The target was a CpXC domain-containing protein from Bacteroidota.

Target sequence: MERDFYCPFCHGQLFINERIIFSTQNEKGQRGLVLLTPDLGDYRALKHPSYKIEEGEHIDFFCPICHKNLIVERGDKKLTRIMMMETGEEYEVLFSQMAGERSTYVIGDQSFHAFGEDAEEYTNFWGVTPSY

Starting minibinder sequence: GRRRRRGFSEEVLEEIEDLIDYLREKSGGEFDVDELEDMAEEVRRKNPDDSDEYIRLLQKVAEYLKKIFEA

Computed backbone of the complex, before any changes:
Amino acid sequence: MERDFYCPFCHGQLFINERIIFSTQNEKGQRGLVLLTPDLGDYRALKHPSYKIEEGEHIDFFCPICHKNLIVERGDKKLTRIMMMETGEEYEVLFSQMAGERSTYVIGDQSFHAFGEDAEEYTNFWGVTPSY
Amino acid sequence: GRRRRRGFSEEVLEEIEDLIDYLREKSGGEFDVDELEDMAEEVRRKNPDDSDEYIRLLQKVAEYLKKIFEA
Repeated sequence: MERDFYCPFCHGQLFINERIIFSTQNEKGQRGLVLLTPDLGDYRALKHPSYKIEEGEHIDFFCPICHKNLIVERGDKKLTRIMMMETGEEYEVLFSQMAGERSTYVIGDQSFHAFGEDAEEYTNFWGVTPSY
Repeated sequence: GRRRRRGFSEEVLEEIEDLIDYLREKSGGEFDVDELEDMAEEVRRKNPDDSDEYIRLLQKVAEYLKKIFEA
């Protein structure tokens, strides 16, 4: 109830049983469901143990409901974009699609927050108006 | 639209089927895998644009994964 997460395209709820659920594909072409914690800056993932995700690997994240690739590209960075509703306010949440990179960005109407040791400040990353 | 689908896709159902196989092998019957299979079959019979049954399937899958990997 405190937070909810949903797809920016179909608005389907991604926040299920206290986890954010994605369909994913690794660089080997293998597919798997990945469940992420809703705690911003926490990068723990639940997945099938045979589905291997290696540090440094690019992982595509798809909405499991509408099947759109949730990618947003900014410069040379590939990020997953989802929506978050918290206390009646809507935010964009973007996190790196590079396995092992610890960066999450939360963007509100008049706010910007970065989480994780690999995250960049607003002026370094969002110096130009984001494209939607 | 004709270019969009809500609900399931073959790729996601294959991801779920892999999890069901894993659960059957590892649980020794601790999890009701037959329930997941029945739900997946019902999802396949539904209109792909009707996501209610598919969302329930996703909820159950997430529940089982959480139980296995309780952190």

Every structure and binding outcome described here was predicted by computation, and none was measured.

## Round 1: R4D, F8M, V12A

Together, R4D, F8M and V12A made a poorer predicted binder than the starting design, which remained the working design. Binder Arg4 had held no steady contact, Phe8 had grazed target His67, and Val12 had lain loosely against target Ser23, Leu33, Pro64 and His67. The variant could not be placed reliably, and these faint contacts did not explain why.

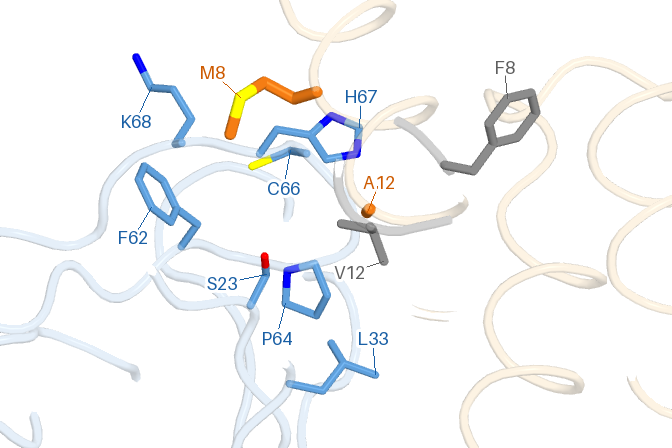
F8M and V12A overlaid on the earlier pose near target Ser23, Leu33, Pro64 and His67, with old side chains gray, new ones orange and target residues blue. Throughout, dashed lines are the polar contacts of just the one model drawn; some don't hold up in repeat predictions, and the text doesn't count them.

## Round 2: S51Y

S51Y gave a far better predicted binder and became the working design. Binder Ser51, in helix 3, had made no steady contact, whereas tyrosine hydrogen-bonded to the backbone of target Gln13 and packed against Ile65. Its long ring and polar tip probably bridged target loops that serine could not reach. Elsewhere, binder Lys66 traded its salt bridge with target Glu18 for contacts with Leu46 and the Asn17 backbone.

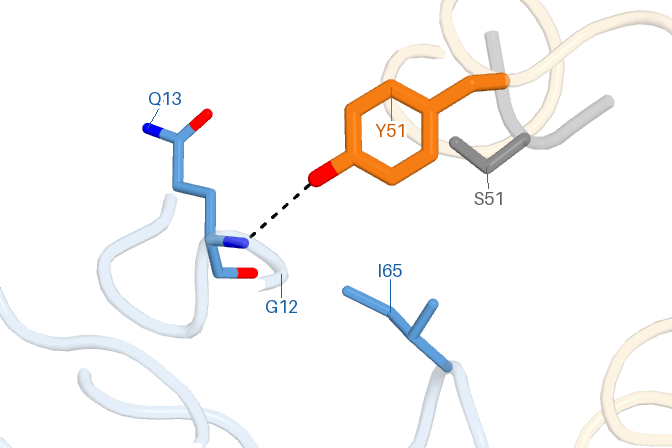
S51Y with target Gly12, Gln13 and Ile65.

## Round 3: E15H, A62Q

Pairing E15H with A62Q produced a far poorer predicted binder, and both were dropped. Binder Glu15, in helix 1, had formed a salt bridge with target Arg31 and a hydrogen bond with Ser23, while Ala62, in helix 3, had rested against target Asn17 and Leu35. No dependable pose emerged. The lost negative charge or crowding by the longer glutamine could have been responsible.

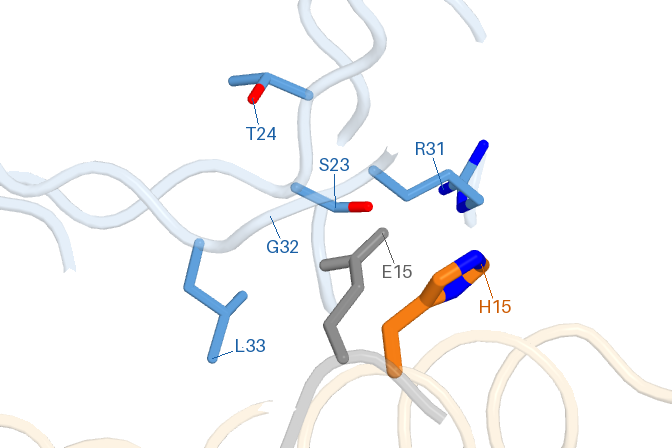
E15H overlaid on the earlier pose beside target Ser23, Arg31, Gly32 and Leu33.

## Round 4: L65F

With L65F the design was a poorer predicted binder, so leucine stayed. Binder Leu65, in helix 3, had packed against target Leu35, Lys47 and His48, and phenylalanine exchanged His48 for Leu46. Nearby, binder Ala62, Lys66 and Ile68 lost their packing on target Leu35, Leu46 and Pro49, respectively. Although other contacts appeared, the rigid ring seemed to unsettle this end of the helix.

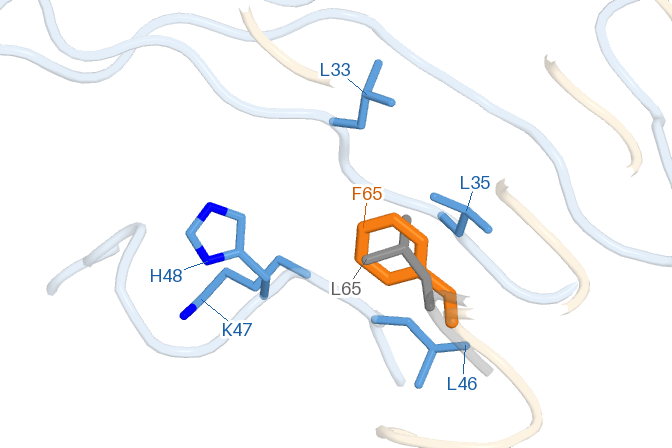
L65F among target Leu35, Leu46, Lys47 and His48.

## Round 5: E11D

E11D yielded a far poorer predicted binder and was set aside. Binder Glu11, in helix 1, had packed against target Arg31 and His67, but the aspartate variant had no reliable pose. Because the charge was preserved, the cause was plausibly aspartate's shorter reach or its weaker tendency to form a helix.

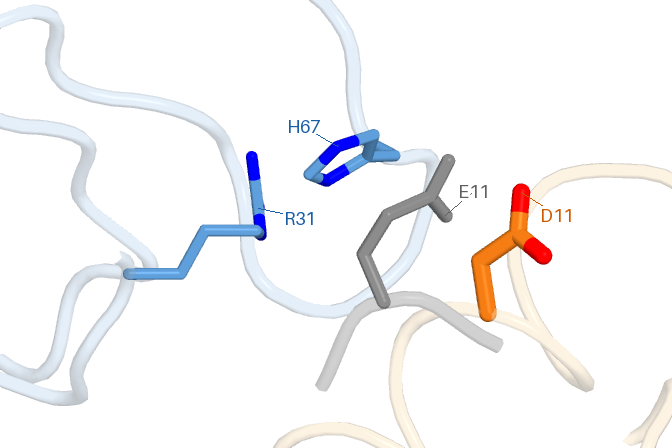
E11D overlaid on the earlier pose next to target Arg31 and His67.

## Round 6: V12F

A far poorer predicted binder resulted from V12F, leaving the working design unchanged. Binder Val12, in helix 1, had sat against target Leu33 and Pro64. With phenylalanine the complex could not be modelled with confidence, suggesting that the space was too tight for a ring.

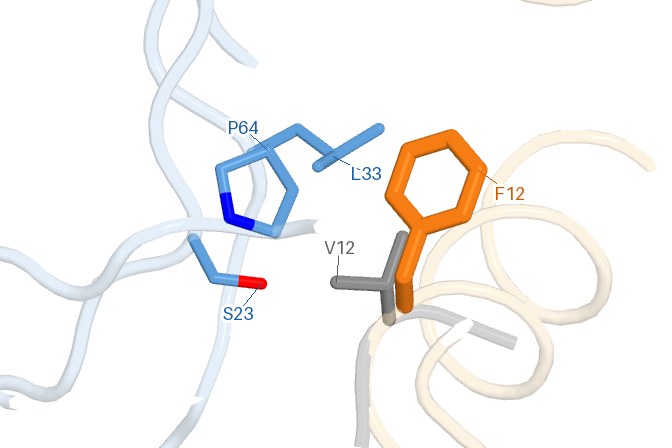
V12F with target Ser23, Leu33 and Pro64.

## Round 7: R2E, S9F, Y54I

The combination of R2E, S9F and Y54I was a far poorer predicted binder and was discarded. Binder Arg2 had lain near the like-charged target Lys68, and Ser9 had brushed the target loop bearing Pro64 and His67. In helix 3, Tyr54 had packed on target Pro64 and Ile65 and hydrogen-bonded to the Pro64 backbone. The variant's placement was uncertain. Losing the tyrosine or adding bulk at position 9 may have outweighed any relief of charge repulsion.

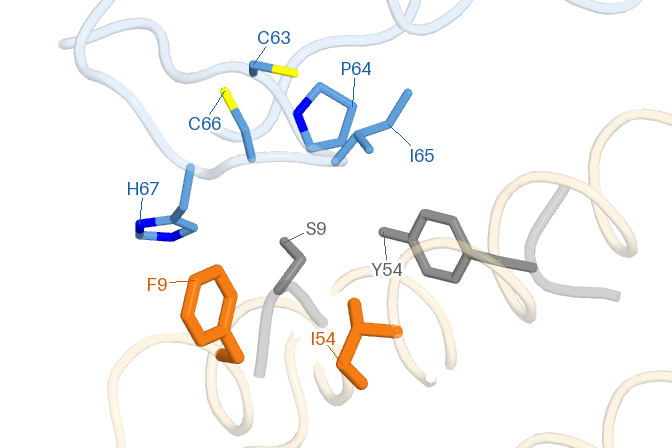
S9F and Y54I beside target Pro64, Ile65, Cys66 and His67.

## Round 8: I16F

I16F made the design a far poorer predicted binder and was not kept. Binder Ile16, in helix 1, had packed against target Leu33, and no convincing pose remained after the change. The larger ring may have crowded that target strand or disturbed the binder's own core.

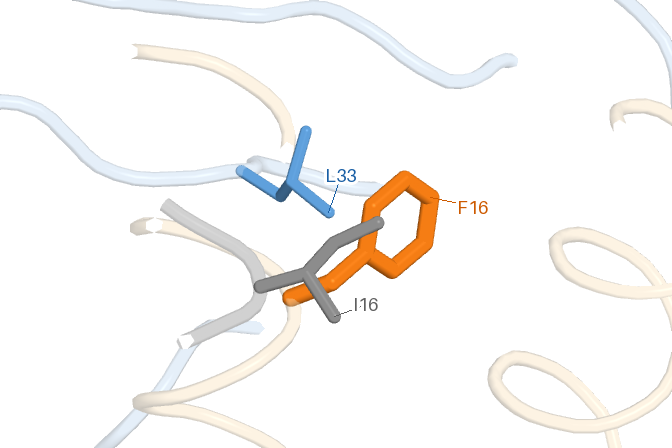
I16F next to target Leu33.

## Round 9: R2L, E15Q, A62V

Introducing R2L, E15Q and A62V gave a poorer predicted binder, so none was carried forward from this round. Binder Leu2 packed on target Cys10, and Val62 added target Arg19 to the contacts alanine had made. Binder Gln15 kept the hydrogen bond to target Ser23 and gained others to the Gly32 and Leu33 backbone, but lost the salt bridge with Arg31. That loss was a plausible cause, although binder Tyr54 and Lys66 also lost packing and no change was tested alone.

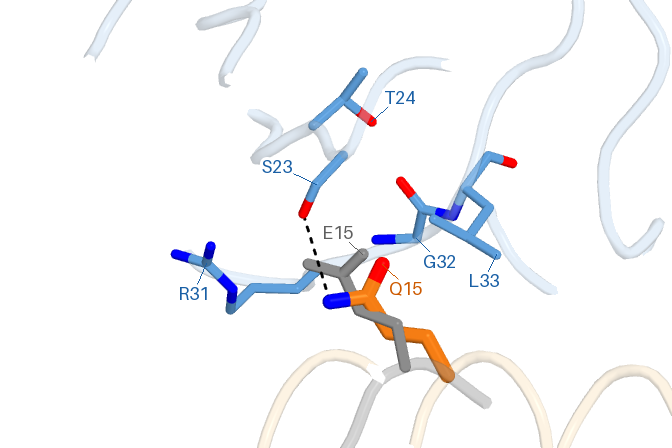
E15Q with target Ser23, Arg31, Gly32 and Leu33.

## Round 10: E11R, Y51L, K66Q

The variant carrying E11R, Y51L and K66Q was a far poorer predicted binder and was abandoned. It had no trustworthy pose. Arginine at binder position 11 would have brought positive charge toward target Arg31, and Leu51 lacked the hydroxyl for a hydrogen bond to target Gln13. Either could have mattered, as could replacing binder Lys66, which had touched target Asn17 and Leu46.

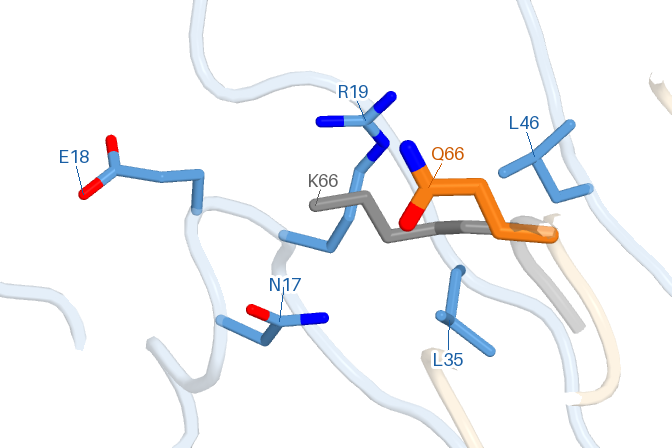
K66Q near target Asn17, Glu18, Arg19 and Leu46.

## Round 11: E11W

E11W left the design a far poorer predicted binder, and glutamate was retained. No reliable arrangement replaced the packing of binder Glu11 on target Arg31 and His67. Together with the aspartate and arginine variants, this suggested that the site suited a long, flexible, acidic side chain.

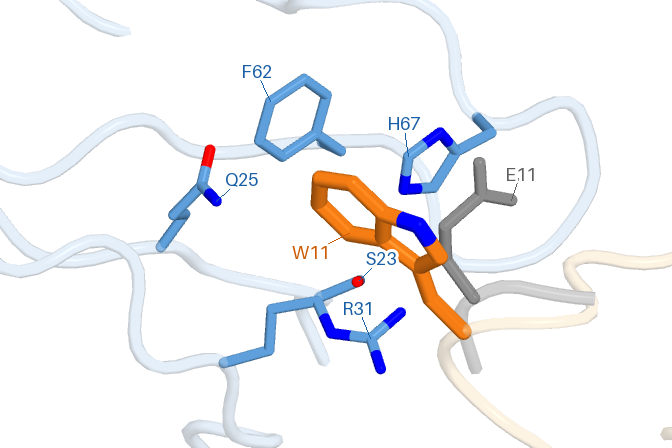
E11W with target Ser23, Gln25, Arg31 and His67.

## Round 12: R2A, Y22Q, L65P

R2A, Y22Q and L65P jointly gave a far poorer predicted binder and were rejected. Binder Tyr22, in helix 1, had packed on target Pro49, and Leu65 on target Leu35, Lys47 and His48, while Arg2 had merely lain near a like charge. The variant could not be positioned with confidence. Proline may have distorted helix 3, and glutamine offered no ring to lay against Pro49.

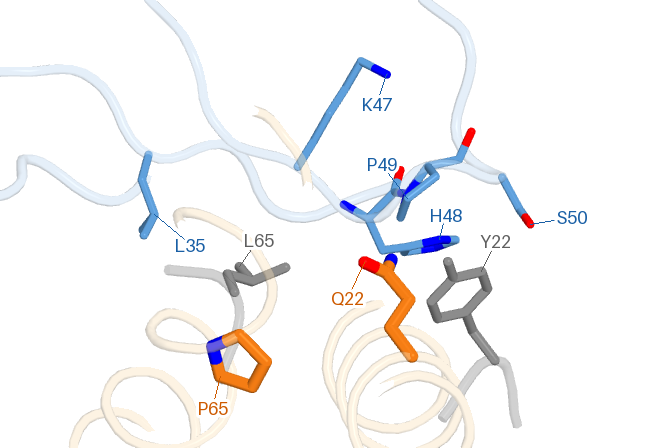
L65P and Y22Q overlaid on the earlier pose near target Leu35, Lys47, His48 and Pro49.

## Round 13: S9P, V12T

S9P with V12T produced a better predicted binder, which became the working design. Where binder Ser9 had only skimmed the surface, proline, in the loop before helix 1, packed against target Pro64, Ile65, Cys66 and His67. Binder Thr12 kept valine's contact with target Pro64 and added a hydrogen bond to its backbone, though it no longer packed on Leu33. A stiffer loop and a hydroxyl on a valine-sized side chain could each have helped.

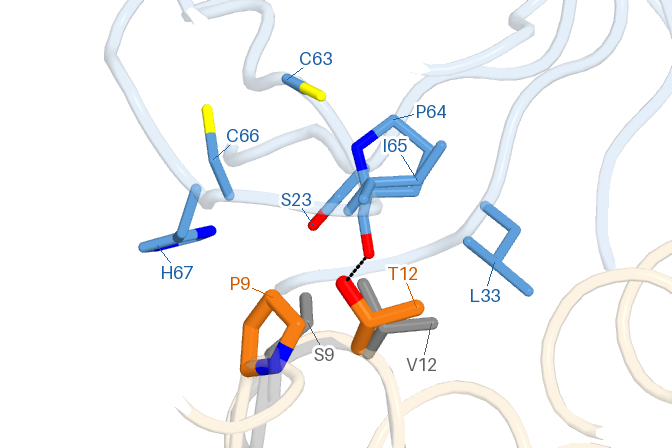
S9P and V12T with target Leu33, Pro64, Ile65, Cys66 and His67.

## Round 14: K66A

After K66A the design was neither a better nor a poorer predicted binder to any clear degree, and lysine stayed. Binder Lys66 had hydrogen-bonded to the backbone of target Asn17 and packed on Arg19 and Leu46, whereas alanine scarcely reached the latter residues. Relief of the repulsion between lysine and target Arg19 may have offset the lost contacts.

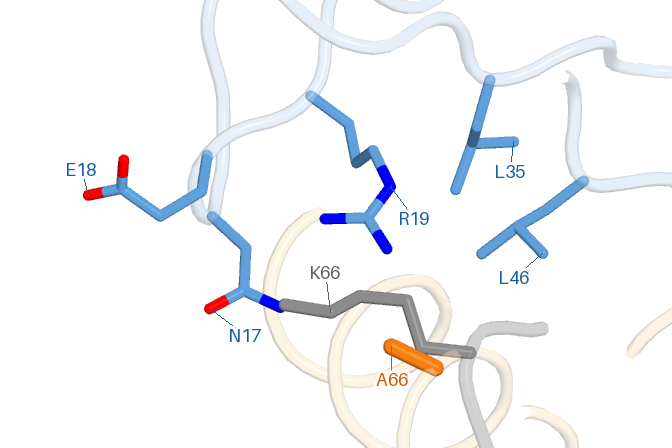
K66A near target Asn17, Arg19 and Leu46.

## Round 15: L65R

L65R resulted in a far poorer predicted binder and was not adopted. Binder Leu65 had nestled against target Leu35, Lys47 and His48, and the arginine variant had no credible pose. A positive charge was probably ill suited to a partly nonpolar patch bordered by lysine.

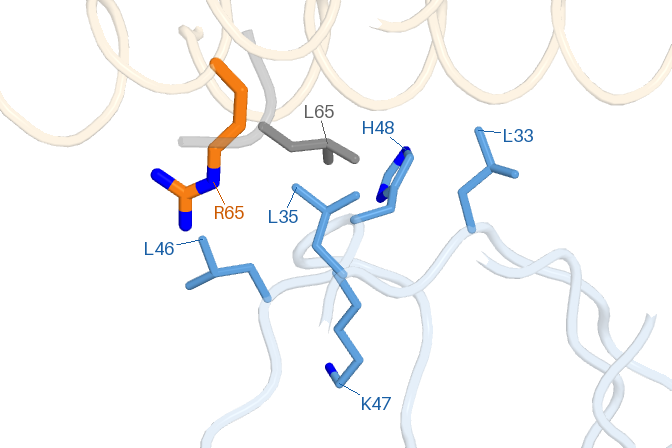
L65R overlaid on the earlier pose among target Leu35, Leu46, Lys47 and His48.

## Round 16: I16V, L58V, A62V

With I16V, L58V and A62V, the design became a far better predicted binder, and all three were kept. Binder Val16, like the isoleucine before it, only grazed target Leu33. In helix 3, Val58 retained leucine's contact with target Ile16 and added Ile21, while Val62 touched target Asn17 but no longer Leu35. Elsewhere, binder Phe8, Leu19 and Tyr54 gained packing on target Ile65, Leu33 and Ile16, respectively, though Tyr54 lost its hydrogen bond. The compact valines may have let the helices settle more snugly. No single change could be credited, and A62V had also appeared in the poorer variant of round 9.

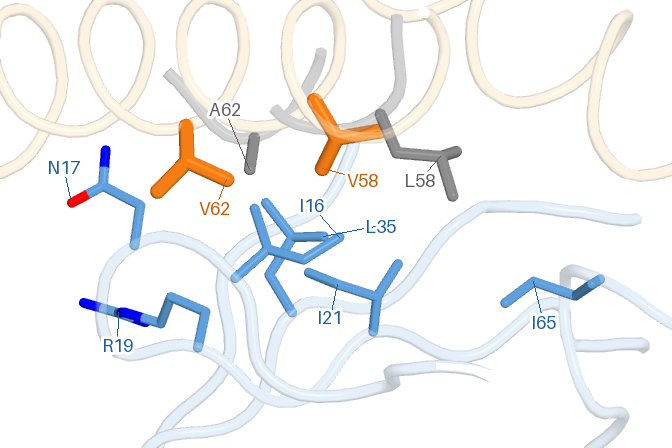
A62V and L58V with target Ile16, Asn17, Ile21 and Leu35.

## What the predictions favored

The best design came from round 16 and carried S9P, V12T, I16V, S51Y, L58V and A62V. It was a far better predicted binder than the start, with a confidently modelled interface.

Final sequence: GRRRRRGFPEETLEEVEDLIDYLREKSGGEFDVDELEDMAEEVRRKNPDDYDEYIRLVQKVVEYLKKIFEA

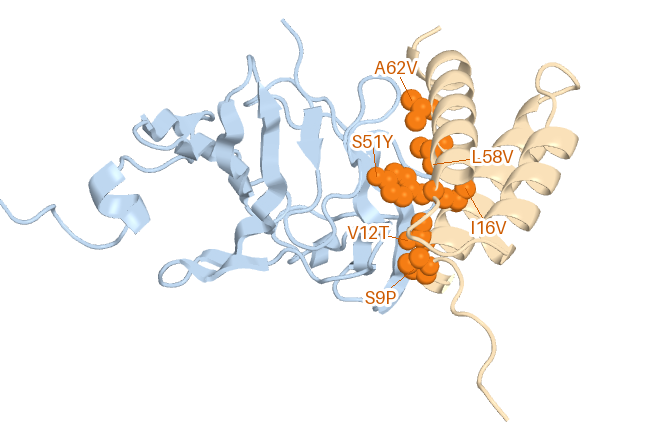
The final complex, with the target pale blue, the binder pale orange and side chains that differ from the start shown as orange spheres.

On binder helix 1, the predictions favored glutamate at positions 11 and 15, facing target Arg31, with Glu15 also hydrogen-bonding to target Ser23. Compact residues suited binder positions 9 and 12, where proline and threonine, introduced together, met the target loop around Pro64.

On helix 3, the clearest single gain was tyrosine at position 51, reaching target Gln13 and Ile65. Binder Tyr54 and Val58 covered the nonpolar patch around target Ile16, and valines at 16, 58 and 62 were favored as a set. Leucine fared best among the residues tried at binder position 65, whereas Lys66 appeared dispensable.

The predictions argued against aromatic bulk at binder positions 11, 12, 16 and 65, a shorter acid at 11 and a positive charge at 65. Less certainly, because other changes came with them, they also disfavored removing the charge at 15 or the tyrosines at 22 and 54.